# Fitting a minibinder to the edge of a DUF2169 domain

The binder covers an exposed strand edge, and a loop beside it, on a DUF2169 domain-containing protein from an unclassified Streptomyces. It is a 91-residue minibinder whose third strand lies along that edge, backbone to backbone. All structures and outcomes here are computed, and none has been confirmed by experiment.

Target sequence: MRHVRIAPLPDGYGYNLDPQPYRDALPGLLDALPPGARRFAADPGHYDFTGPRCVKDLTLARSTLTDSEGTLTLDLAFAPNEWKHPDALHLRYADVRAFRPDADEPDGLLPRLGALQLDELLPHRTGVSHELAFVCGTLTVHAADLTAAWH

Starting binder: MTKKKKINLPDLDVKITLTKEDDGTKSITVDQKDERSSVYVSVNPDDEDSDYDVYLNLGNGFYIDLEGLDLDADRSFPGLNAEFEVVEEDD

Predicted starting complex, target first:
Amino acid sequence: MRHVRIAPLPDGYGYNLDPQPYRDALPGLLDALPPGARRFAADPGHYDFTGPRCVKDLTLARSTLTDSEGTLTLDLAFAPNEWKHPDALHLRYADVRAFRPDADEPDGLLPRLGALQLDELLPHRTGVSHELAFVCGTLTVHAADLTAAWH
Amino acid sequence: MTKKKKINLPDLDVKITLTKEDDGTKSITVDQKDERSSVYVSVNPDDEDSDYDVYLNLGNGFYIDLEGLDLDADRSFPGLNAEFEVVEEDD
Repeated sequence: MRHVRIAPLPDGYGYNLDPQPYRDALPGLLDALPPGARRFAADPGHYDFTGPRCVKDLTLARSTLTDSEGTLTLDLAFAPNEWKHPDALHLRYADVRAFRPDADEPDGLLPRLGALQLDELLPHRTGVSHELAFVCGTLTVHAADLTAAWH
Repeated sequence: MTKKKKINLPDLDVKITLTKEDDGTKSITVDQKDERSSVYVSVNPDDEDSDYDVYLNLGNGFYIDLEGLDLDADRSFPGLNAEFEVVEEDD
């Protein structure tokens, strides 16, 4: 994360999740983001932690990687939190150049991902870099663009 | 014509589906419950002959690493001490 801040709480129960530095930087990033990423990042509900279209508390239920003649598409399907989200979230990444889960834990134990905490979309030479921080891991995707749909 | 290979890990509530189309399009889908496992899928986009690598984190220091996963090859699942099923379907 370049701007978003995530820190364990001092009592060891929970996390301090601070998207505000990213929200402050976002107006300067929008023109450099591809259209789908721009729409997703700029949604006023994106970091509303109690709202129906905030990414916090979603869980990853399905991952599909498709290779068509060397062109990679990644589809991530997120299950809703039953107390918050009326709809599931689907992310489709076009022309994927990197997909990097943080699976390299020092102890040789890989944590379960857990619920989604915060994400960050940054302009990248491929189009966009999307970093998704879960309770127990991180995914990073480099792609030309993404499309988000709530169903 | 679509070829499918399904790998069911019923004790872990995880299903992996490999799909190959006649035009050479390949896909790998992982269905999971997040609270019991993490899934890591990797492909090298610069290698024309690369197969899928699938890495399943089962928790408690157990994992499956399916390097070079291919629809036409049988693979063993090392380190797994759970019942599983491989199903092939031809659509």

At the start, binder K26, I28, V30 and Q32 form backbone hydrogen bonds with target D67, L65, S63 and A61, respectively. The binder loop that follows runs past target R112 and P101.

Each variant makes one change to the parent, meaning the best design so far. Residues belong to the binder unless marked as the target's.

## The loop after the paired strand

Y40 rests against target P101 and A103. What happens when Y40A cuts its ring back to a methyl group?

Result: A predicted gain, and this variant becomes the parent. A40 still meets target P101, while Y52 now lies against target D67 and hydrogen-bonds to it. Removing the bulky ring may let the binder settle more closely elsewhere.

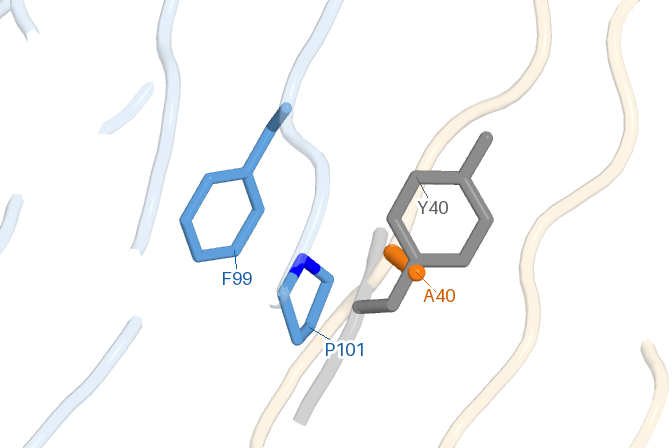
Y40A near target F99 and P101, with the old side chain gray, the new one orange and target residues blue. In every panel, a dashed line is a polar contact in that particular model; a bond that most other predictions lack is treated as absent in the text.

R36 sits close to target R112, placing positive charge beside positive charge. How does the charge reversal R36D fare?

Result: A large predicted loss. The model no longer places the binder reliably, so there are no contacts to interpret. Offering an opposite charge is evidently not enough.

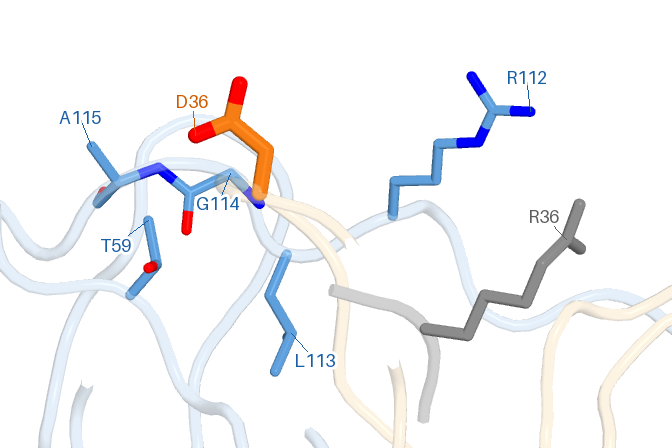
R36D overlaid on the parent's pose, near target T59, R112 and L113.

R36K keeps the positive charge of the arginine beside target R112 but carries it on an amine. What does that do?

Result: The variant is much less likely to bind, by the model, and its position is again uncertain. Since both aspartate and lysine fail, arginine's reach or flat guanidinium group probably matters more than charge alone.

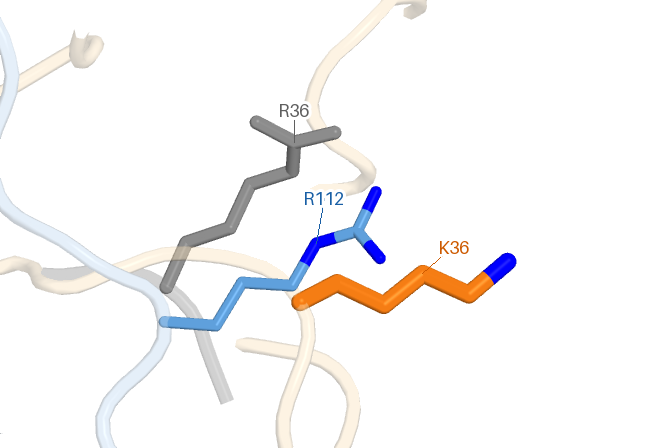
R36K overlaid on the parent's pose, beside target R112.

S38 has no lasting contact with the target. What follows if S38E puts a longer, acidic side chain there?

Result: The predicted loss is large, and no dependable binding position emerges. Glutamate may be too long for this space, though there are no contacts to confirm that.

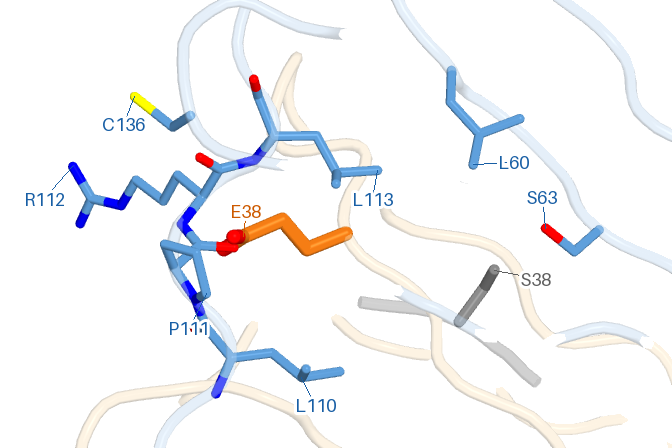
S38E overlaid on the parent's pose, near target L60, S63, P111 and R112.

## Along the strand edge and its flanking loop

T25 lies against target S68 and hydrogen-bonds to it. T25V replaces its hydroxyl with a methyl of similar size. How does the model respond?

Result: With a large predicted loss, and no clear placement for the binder. Valine keeps threonine's shape but has no side-chain hydrogen bonding, suggesting that the hydroxyl helps secure this end of the strand.

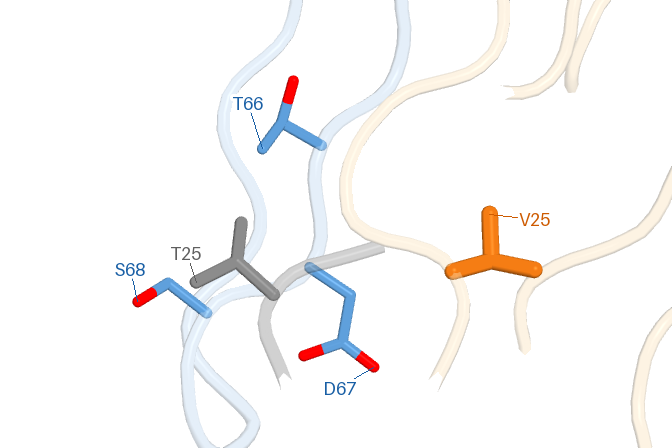
T25V overlaid on the parent's pose, near target T66, D67 and S68.

Back at S38, which holds no target contact, what does the shorter acid of S38D do?

Result: The prediction is essentially unchanged, and the parent stays. D38 only grazes target P101, A103 and P111, while L12 picks up contact with target L110. Because aspartate is tolerated where glutamate is not, length seems a likelier constraint than charge.

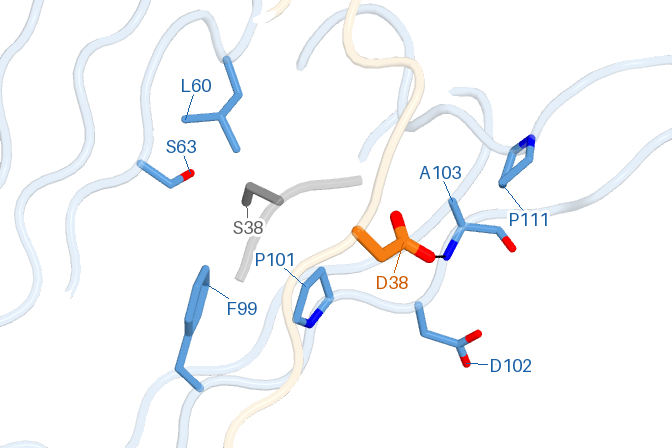
S38D among target F99, P101, A103 and P111.

K26 pairs with target D67 through its backbone. What comes of K26Q, which makes the side chain neutral?

Result: By the model, this variant is far less likely to bind, and it has no trustworthy position on the target. Glutamine could make the same backbone bond, so that contact does not explain the outcome. Lysine's positive charge may help near the acidic target D67.

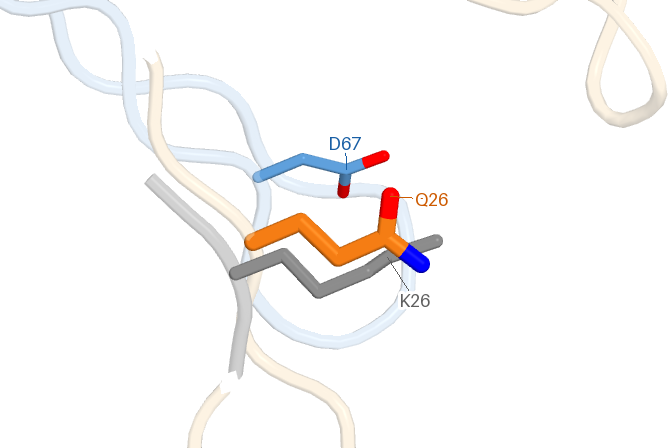
K26Q beside target D67.

V43 only brushes target L72. What is the effect of V43M, with its longer, flexible side chain?

Result: A predicted loss. M43 reaches target L65 and L72, but V41 loses its contact with target L65, and Y52 its hydrogen bond to target D67. Methionine appears to gain its contacts at its neighbors' expense.

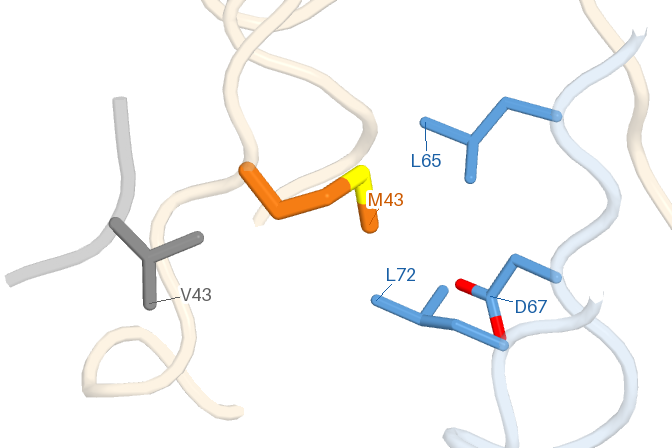
V43M near target L65, D67 and L72.

## Around target L60, R112 and F99

E35 makes only glancing contact with target R112. How does E35M, trading an acid for a nonpolar chain, turn out?

Result: A large predicted gain, and this variant, which retains Y40A, is the new parent. M35 forms backbone hydrogen bonds with target L60 and L113 and nestles against target L60, R62 and S63. Target R112 also gains a salt bridge from D13, a backbone hydrogen bond from K33 and contact with D34.

Burying methionine costs less than burying a charge, which probably lets the loop tuck in between the target's strand and loop.

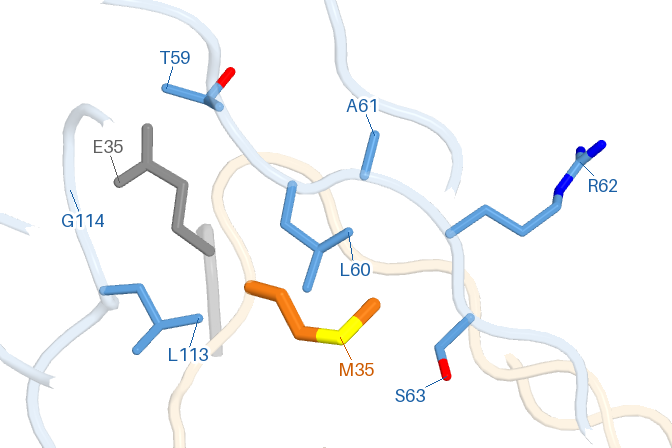
E35M among target L60, R62, S63 and L113.

Q32 ends the paired strand with a backbone hydrogen bond to target A61. What if Q32L makes its side chain nonpolar?

Result: The model rates it much less likely to bind. L32 keeps the backbone bond and presses against target A61. However, the D13 salt bridge and K33 hydrogen bond to target R112 disappear, as does a hydrogen bond from D34 to the backbone of target G114. Glutamine may help shape the loop just beyond it.

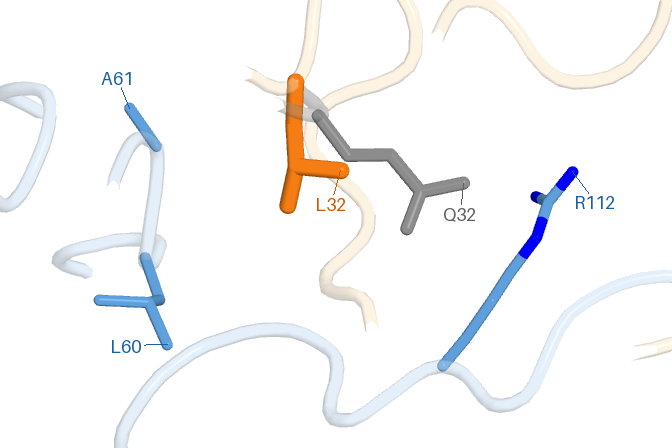
Q32L near target L60, A61 and R112.

V41 sits against target L65. V41I adds one carbon to it. What does that bring?

Result: It brings a predicted loss. I41 keeps target L65 and adds both side-chain contact and a backbone hydrogen bond with target F99. Yet D13 and K33 lose their bonds to target R112, and D34 its bond to target G114. The extra bulk may pull the loop toward one site and away from the other.

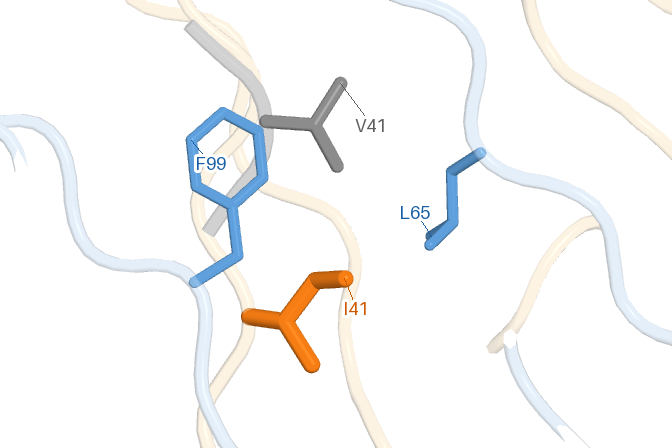
V41I between target L65 and F99.

N44 keeps no regular contact with the target. What does the negative charge of N44E do?

Result: This variant is less likely to bind, by the model. E44 merely skims target R100, and V43 gains contact with target L72, while the salt bridge from D13 to target R112 goes. A weak approach to one arginine apparently does not repay a bridge lost at another.

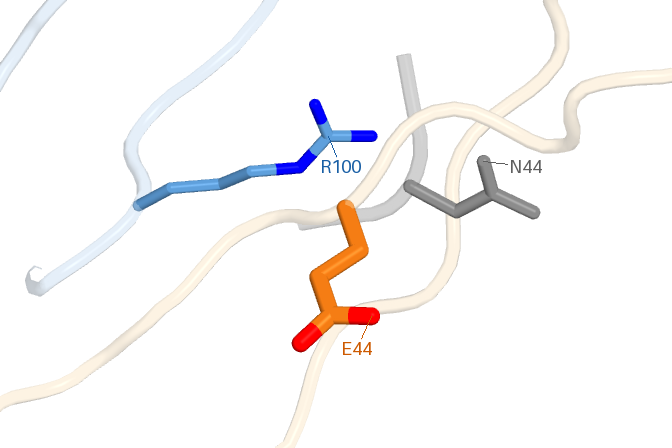
N44E beside target R100.

D34 pairs backbones with target L60, leans on target R112 and hydrogen-bonds to the backbone of target G114. How does D34E, the same charge on a longer chain, compare?

Result: The change is a large predicted loss. E34 holds no lasting target contact, D13 and K33 release target R112, and M35 loses its backbone bond to target L60. New contacts from L12 to target L110 and from Q32 to target L60 and A61 do not compensate. Aspartate's short reach probably sets the geometry of this loop.

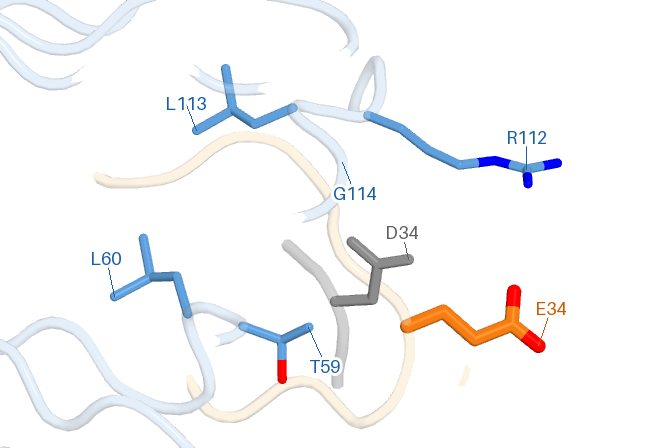
D34E near target L60, R112 and G114.

## The paired strand and an outlying loop

L69 lies at the rim, lightly touching target L65 and D67. What happens with the polar side chain of L69Q?

Result: The model predicts a loss, and Q69 has no persistent target contact. So little contact is given up that the cause may lie within the binder, where leucine could support the fold.

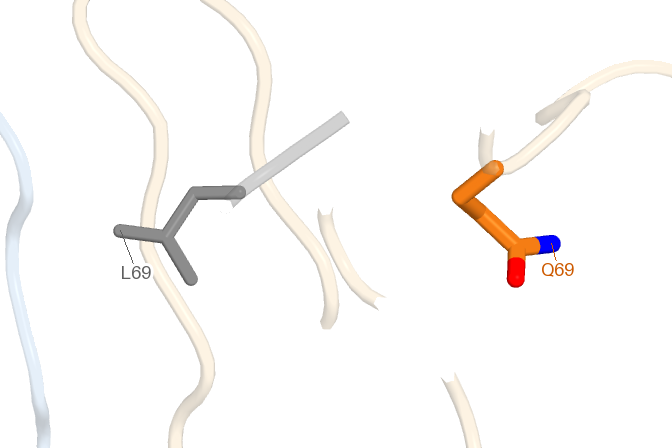
L69Q, with no target residue close enough to be drawn.

T29 hydrogen-bonds to target T64 and lies against target R62. T29S keeps the hydroxyl and drops the methyl. How much difference does that make?

Result: A large predicted loss follows. S29 still bonds to target T64 and now rests on it instead of target R62, and the D13 salt bridge to target R112 is gone. Threonine's branched side chain favors strands, so its methyl may both steady the backbone and cover target R62.

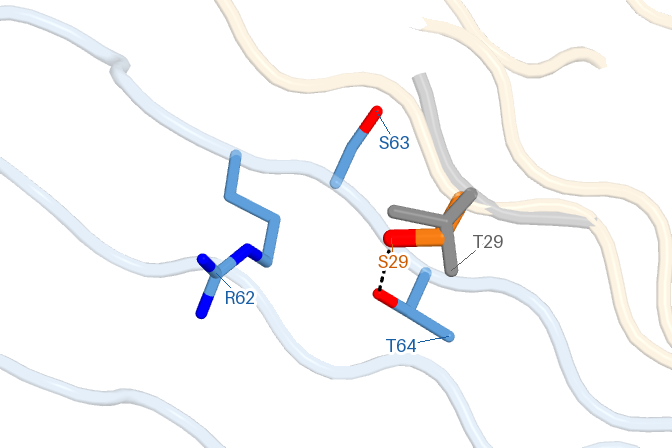
T29S across from target R62, S63 and T64.

Returning to Q32 and its backbone bond with target A61, what does the broad aromatic ring of Q32W do?

Result: It makes the binder far less likely to bind, by the model. W32 keeps that bond and leans on target A61, L12 meets target L110, and S37 pairs backbones with target P111. But D13 and K33 again lose target R112, and M35 leaves target R62. As with leucine, the change seems to rearrange the adjoining loop.

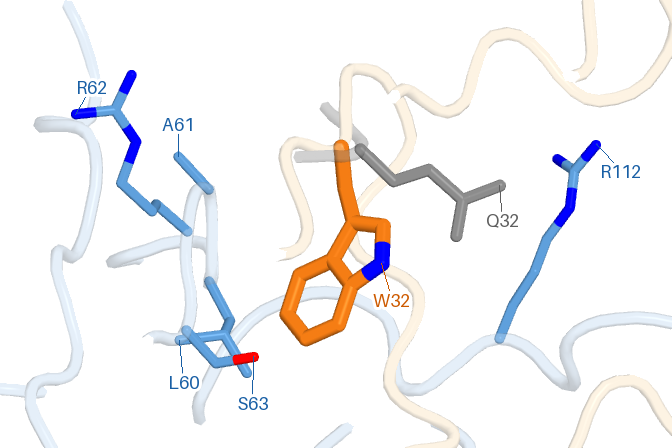
W32, from the change Q32W, near target A61, R62 and R112.

L69I keeps the size and nonpolar character of the leucine that grazes target L65 and D67, but moves its branch point. What is the outcome?

Result: A large predicted loss. I69 makes no lasting target contact, and the binder shifts. S37 meets target A103, but M35 parts from target S63, V41 from target L65, and Y52 loses its hydrogen bond to target D67. With glutamine also losing, leucine's particular shape probably matters inside the binder.

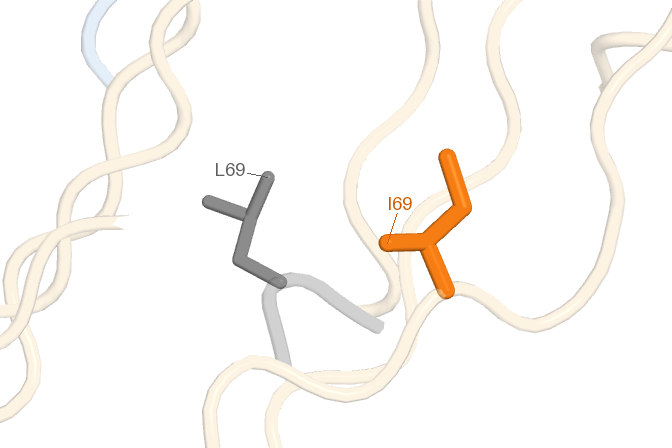
L69I, with no target residue within drawing distance.

Q32Y puts a ring bearing a hydroxyl in place of the glutamine paired with target A61. How does this combination fare?

Result: Here the predicted loss is large. Y32 keeps the backbone bond, spreads over target L60, A61 and R62, and hydrogen-bonds to target S63. L12 gains target L110 and M35 gains target T59, but D31 loses its close fit against target R62, and D13 and K33 let go of target R112. Every replacement tried for Q32 breaks those bonds to target R112, suggesting they outweigh added local contact.

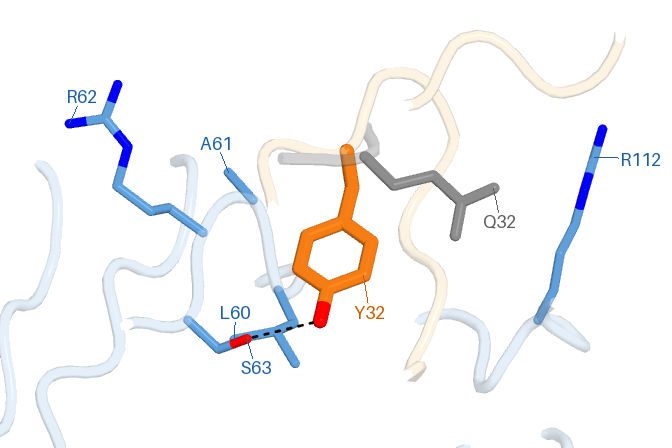
Q32Y near target L60, A61, R62, S63 and R112.

## What this target wants from a binder

The best design carries Y40A and E35M. By the model, it is much more likely to bind than the starting design, and its interface is predicted with confidence.

Final binder: MTKKKKINLPDLDVKITLTKEDDGTKSITVDQKDMRSSVAVSVNPDDEDSDYDVYLNLGNGFYIDLEGLDLDADRSFPGLNAEFEVVEEDD

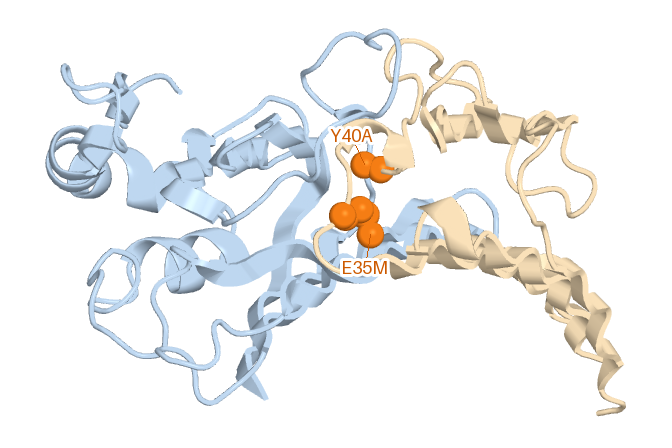
The final complex, with the target pale blue, the binder pale orange and the side chains that differ from the start as orange spheres.

The predictions favor a strand paired along target A61 to D67. They prefer threonine at position 25 to bond with target S68, lysine at 26, threonine at 29 to meet target R62 and T64, and glutamine at 32. D31 adds a salt bridge to target R62, though it is never varied.

Beyond the strand, they favor a loop tucked between target L60 and L113, with a short acid at 34, nonpolar methionine at 35 and arginine at 36. Target R112, held by D13, K33 and D34, is a recurring concern: most losses after E35M break its salt bridge with D13.

Farther along, the model prefers compact side chains: serine or aspartate at 38, alanine at 40, and valine at 41 and 43. It also favors asparagine over glutamate at 44, and leucine at 69.

The predictions argue against nonpolar or aromatic replacements at 32, longer side chains at 34, 41 and 43, and glutamate at 35 or 38. They also warn against assuming that a similar residue is a safe substitute, or that a new contact is worth the ones it displaces.